Student: What is the target, and where does the binder sit?

Tutor: It is a DUF3644 domain-containing protein from Acetobacter, possibly just one domain. The site is a largely helical surface mixing hydrophobic and charged side chains. The structures here are models, so every effect on binding is predicted rather than measured.

Student: The target sequence is MTSNAMTNMRLSIGDLTNRPNRAVVQIYTAIELVLKARLFEEHWSLVVAKNPDKDKFDAGDFVSVAFDEACKRLDIVVKDPVPSNAKMSFDALRKIRNKIVHFYTEDMIGDPQVVNNTREVLKEAWNHLHGVIDVTWSKHFHLFKIEIERIESNSMFKR

The starting binder, with 63 residues in two helices, is NDDSEIRFLESLLAELIDIYEDVEEDIDDDGDGDEDQIELLRFLRRLIPAIVEMIVRVIRRQQ

The two are predicted to dock like this:
């Protein structure tokens, strides 16, 4: 198969479907990690799904909270909730990610309207995630310039 | 000893770095990248240091 033919096959229906699916997983994972990090800022036990126990946490023997529980704890325990519009956009993205896990080849391959809708949901969730980091929780995720300059190094990221 | 709290944050950081590298590979394969991929990359460049800062705060709290 020539390089041109392989490029065309990669840019066809499969590439469009695969690219939105990767972005959905990537962005949704970032959202969950942001929620866990925000809960951790309050206390390690808030990231533990059931029966928090410091010895088990120290041993890595625990299950972390899922999306719905994380949002609930931010709302009723931390009193610093995900804004409702952001949560709606994150939930819409989560539903697409769940479809990818269960039905990835059947529901999304080759339908331009599904691909376009997926891109719209991605953009909305991304814009809301940006707003959460920069506005809602800015003091928890805002980088102190001095701290970043002092600890930023390729070695920290390569560990 | 709060090595476990550091390990938890390091696991979050490792996942973010994995996403960052995946996005970079996707952009390189396309040659020009998708607007959403480029914006995600820029976001991760800002988020990763925030998690590193959290790790540093845990280290300082333990000393």

What does D26V do in the binder's first helix?

Tutor: Predicted affinity decreases. Binder D26 packs against target R22 and forms a salt bridge with it. Valine cannot pair with that charge, which may be why the mutant has no reliable pose.

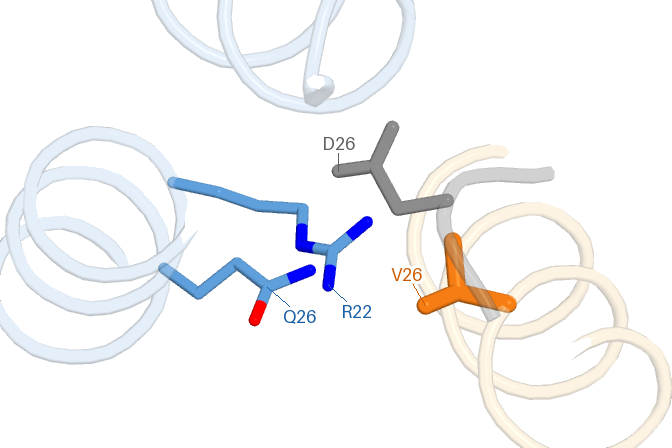
Binder D26V beside target R22 and Q26, with the old side chain gray, the new one orange and target residues blue. Dashes in these pictures mark polar contacts in a single prediction; the text goes by what most predictions agree on, which may be fewer bonds.

Student: And M54K, in the second helix?

Tutor: It comes out behind in the prediction. Binder M54 rests against target A37, E41 and F141, while the lysine mutant cannot be placed with confidence. Even with E41 nearby, a charge probably suits this partly hydrophobic spot poorly.

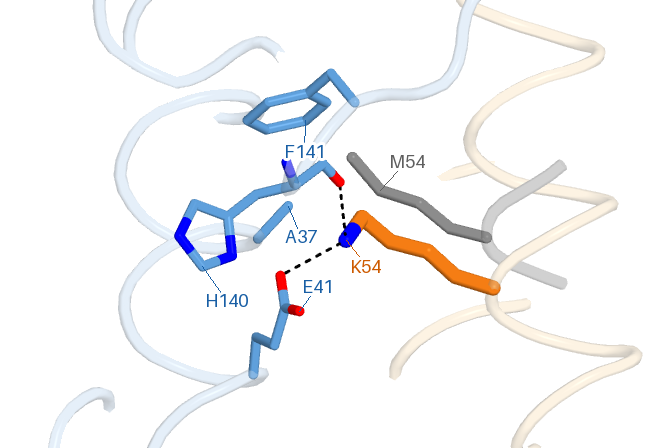
Binder M54K near target A37, E41, H140 and F141.

Student: What about E5F/L9I?

Tutor: The pair is predicted to be deleterious. Both original residues touch target F40, and binder E5 forms a salt bridge with target K54. The mutant's pose is uncertain; either the lost charge or isoleucine's different branching could be responsible.

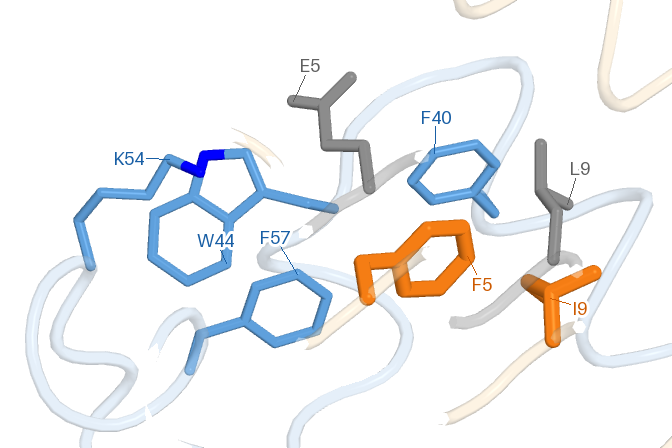
Binder E5F/L9I with target F40, W44, K54 and F57.

Student: How does E53R fare?

Tutor: Predicted affinity increases greatly, making this the running best. Like the glutamate, the arginine packs against target F144, but it adds hydrogen bonds to the backbone of target K139 and H140. Its long side chain can donate to backbone carbonyls, which likely helps. Elsewhere, binder L12 reaches target K36, binder D22 pairs with target R22, and binder V23 meets target Q26.

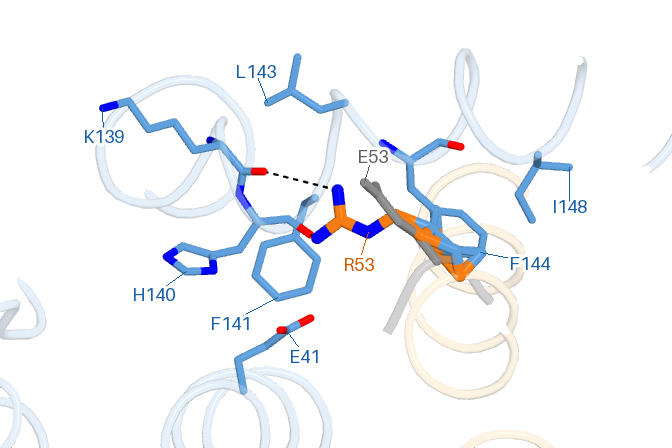
Binder E53R near target K139, H140 and F144.

Student: With R53 carried forward, what does S4L/V56M do?

Tutor: It falls behind in the prediction. Binder S4 touches target F57 and D58 and hydrogen-bonds to D58; leucine keeps only the packing against D58. Neither residue at binder position 56 makes a lasting contact. Despite some gains along the second helix, binder E5 also leaves target F40. I suspect position 4, but the substitutions are not separated.

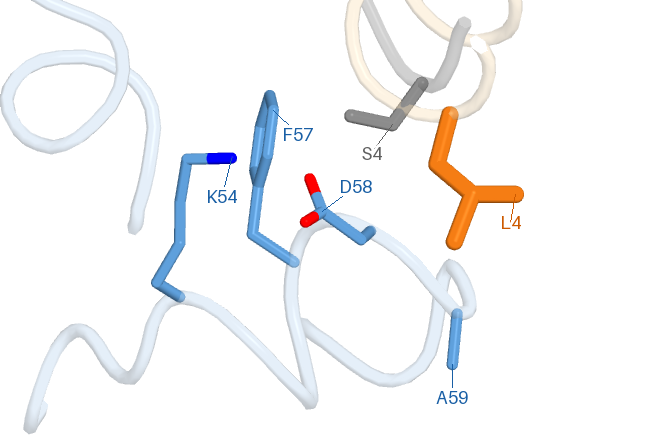
Binder S4L near target F57 and D58.

Student: And S4T?

Tutor: Predicted affinity decreases sharply. Threonine still touches target F57 and D58 but, despite its hydroxyl, loses the hydrogen bond. Binder V23 and L40 lose contact with target Q26 and I27, respectively, though binder E24 pairs with target R159. Since leucine loses the same bond, serine's small size may be what lets it form.

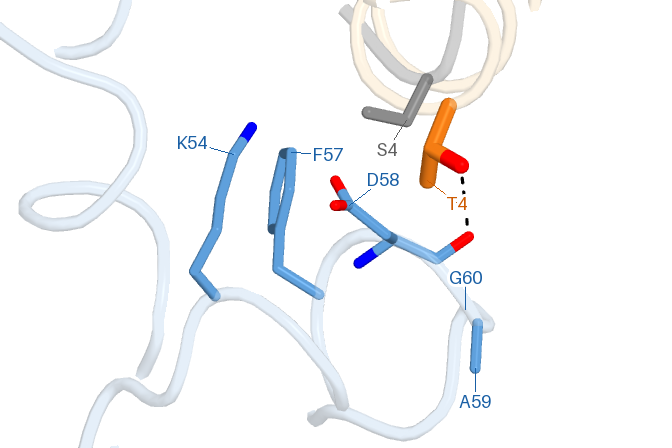
Binder S4T near target F57 and D58.

Student: What happens with Q37I, in the second helix?

Tutor: It comes out far behind in the prediction. Glutamine and isoleucine both merely graze target L16, so the contacts do not explain the drop.

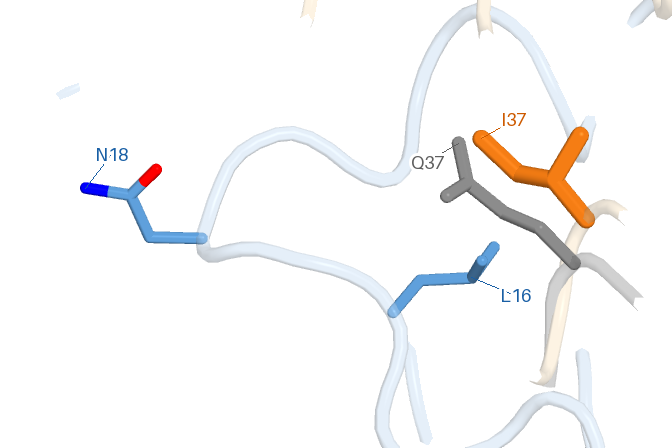
Binder Q37I beside target L16 and N18.

Student: How about L16S, in the binder's first helix?

Tutor: That is predicted to be strongly deleterious. Binder L16 lies against target L33, and with serine no dependable pose emerges. A small polar side chain presumably cannot replace that hydrophobic contact.

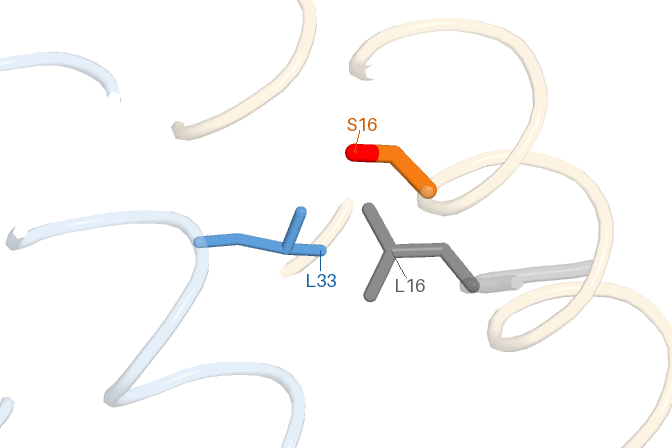
Binder L16S beside target L33.

Student: What does F8Y do?

Tutor: It is predicted to be about neutral, so F8 stays. Either ring nestles among target F40, V47, F57 and F62, suggesting that the pocket tolerates a hydroxyl. New contacts from binder N1 to target K54 and binder L41 to target R159 bring no clear advantage.

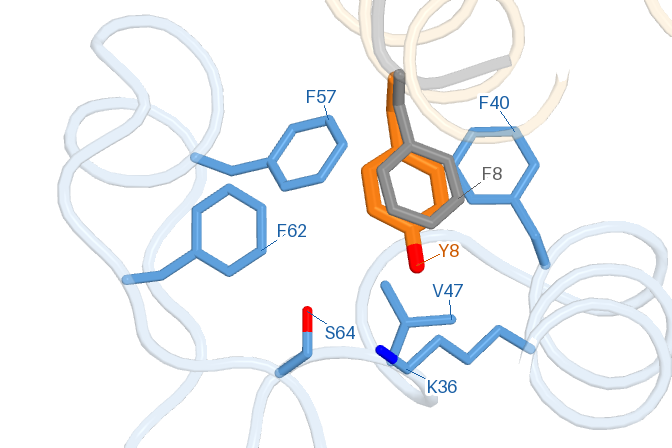
Binder F8Y among target F40, V47, F57 and F62.

Student: And N1S/A50F?

Tutor: This mutant comes out far ahead in the prediction and becomes the running best. Binder A50 touches only target F141, whereas phenylalanine also reaches target A37, R38, E41 and H140, plausibly filling empty space. At the binder's tip, N1 has no stable contact, but S1 hydrogen-bonds through its backbone to target K54 and D58. Binder I27 and L41 also meet target R159, and binder R45 meets target I151. The credit belongs to the pair, as neither substitution appears alone.

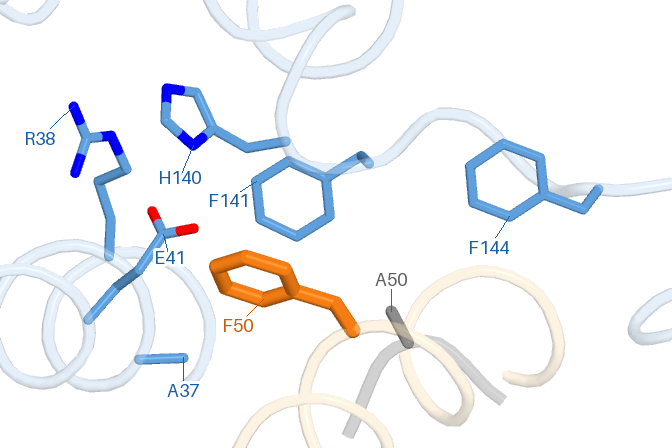
Binder A50F with target A37, R38, E41, H140 and F141.

Student: Keeping those as well, what about E39D?

Tutor: Predicted affinity is essentially unchanged, and E39 stays. The glutamate only brushes target L11, S12 and W126, and the shorter aspartate just W126, so the position seems peripheral. Binder D30 and D34 gain polar contacts with target R19 and N18, to little effect.

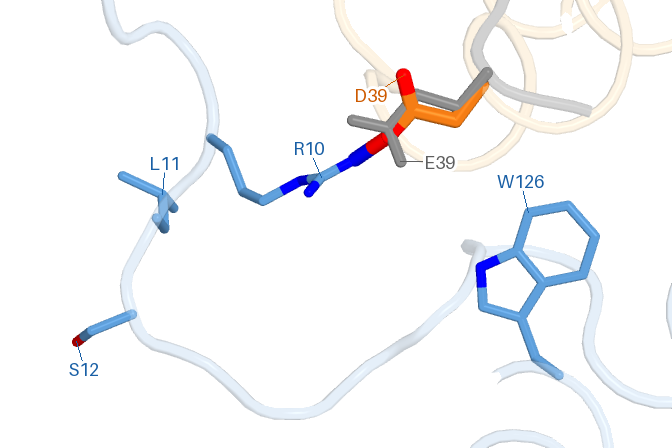
Binder E39D near target L11, S12 and W126.

Student: How does S4T/L16R turn out?

Tutor: Predicted affinity drops steeply. With no trustworthy pose, binder S4's bond to target D58 and binder L16's packing on target L33 are both in doubt. Arginine seems ill suited to a hydrophobic contact, but S4T is already costly alone in the earlier background, so arginine's share is unknown.

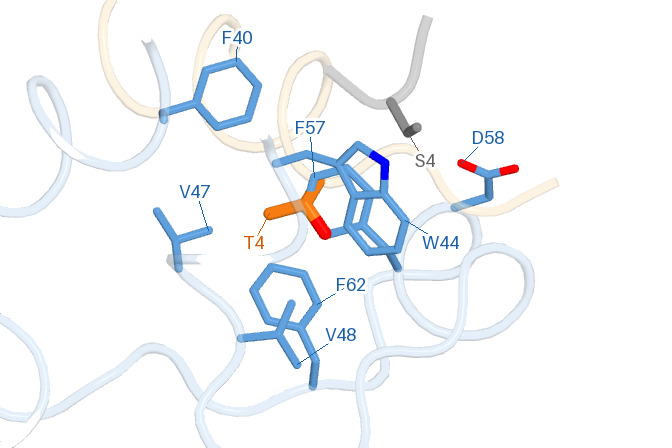
Binder S4T, laid onto the earlier design's pose, near target F57 and D58.

Student: And I19H, in the first helix?

Tutor: The prediction puts it far behind. Binder I19 packs against target Q26 and T29, while the histidine mutant has no convincing placement. A flat, polar ring may fit badly where a branched aliphatic side chain sits.

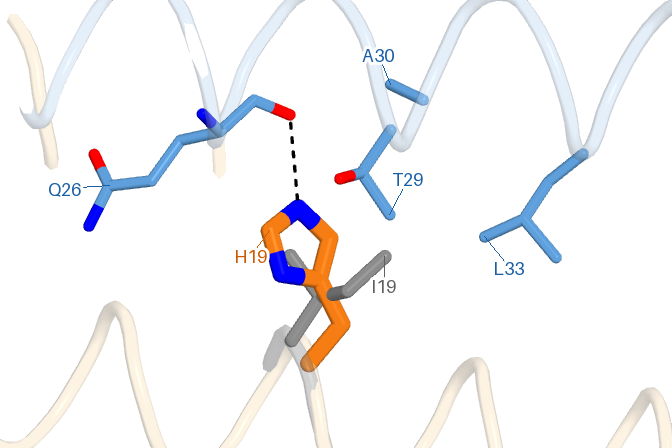
Binder I19H near target Q26, T29, A30 and L33.

Student: What about V23H/D29E?

Tutor: Together they are predicted to be highly deleterious. In the running best, binder V23 touches target Q26 and binder D29 forms a salt bridge with target R19. The mutant's pose is unresolved. Histidine adds bulk and glutamate moves the charge outward, and either might be the trouble.

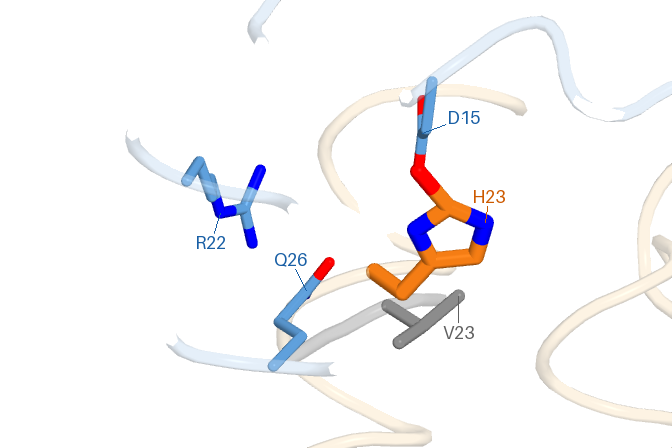
Binder V23H near target D15, R22 and Q26.

Student: What does V23S do?

Tutor: Predicted affinity decreases greatly. Serine scarcely reaches target Q26, and the binder shifts: its L12 loses target K36 and A37, and its D22 loses the salt bridge to target R22. Valine's compact hydrophobic shape may help seat the first helix.

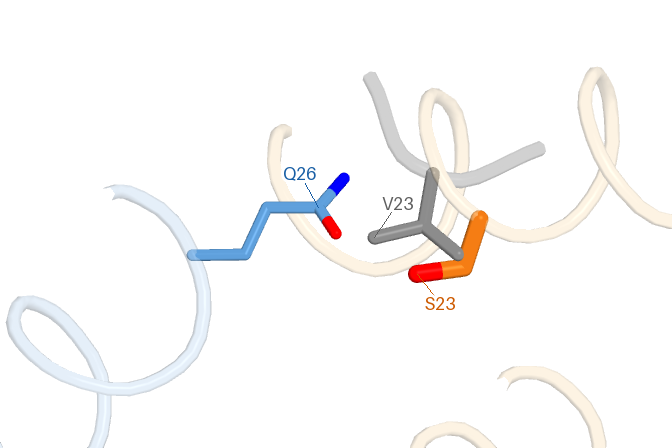
Binder V23S beside target Q26.

Student: And I17A/I19V?

Tutor: It comes out about level in the prediction, so neither substitution is kept. Alanine gives up binder I17's contact with target M156, while valine preserves the packing on target Q26 and T29. Binder contacts with target F157 and R159 also lapse, so they may be dispensable. Taken with I19H, this suggests position 19 prefers a branched aliphatic residue.

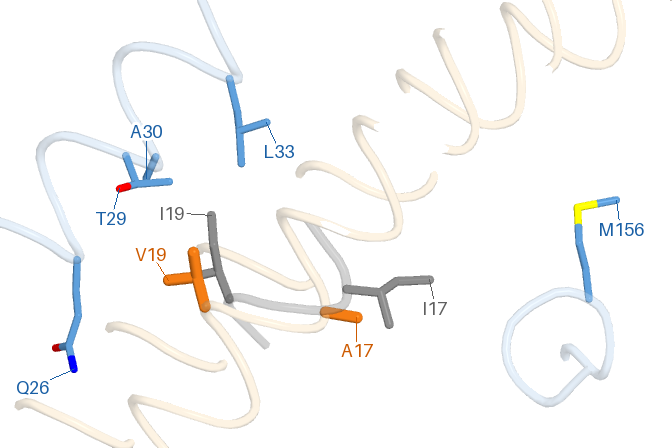
Binder I17A/I19V with target Q26, T29 and M156.

Student: Which design is best overall?

Tutor: The one carrying N1S/A50F/E53R, which is far ahead of the start in the prediction and has a confidently modelled interface.

Its sequence is SDDSEIRFLESLLAELIDIYEDVEEDIDDDGDGDEDQIELLRFLRRLIPFIVRMIVRVIRRQQ

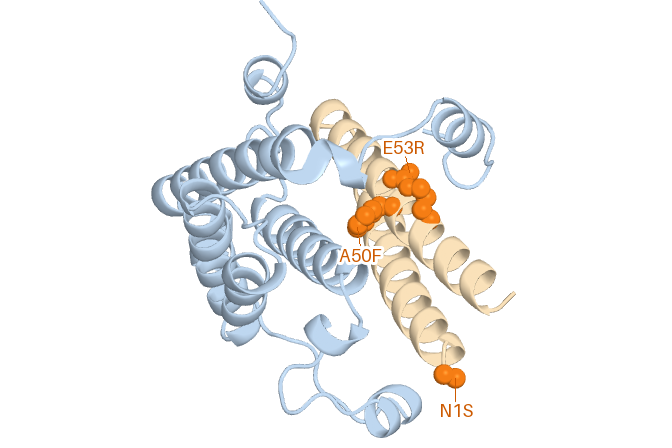
The final complex, with the target pale blue, the binder pale orange and side chains that differ from the start as orange spheres.

Student: So what does this target want from a binder?

Tutor: Along the binder's first helix, the predictions favor serine at 4 for target D58, an aromatic ring at 8 for the pocket around target F40, leucine at 16 against target L33, isoleucine or probably valine at 19, and valine at 23 against target Q26. They also favor aspartate at 26, facing target R22.

In the second helix, they favor arginine at 53 to reach the backbone around target H140, methionine over lysine at 54, and phenylalanine at 50 beside target F141, though its support comes jointly with S1. Binder F43 and L47 add hydrophobic packing, but are not varied here.

The predictions argue against enlarging binder S4, removing D26's charge, or putting polar or charged side chains at 16, 19, 23 and 54. Binder position 39 looks more forgiving, but Q37I warns that even a residue with little target contact can matter to predicted affinity.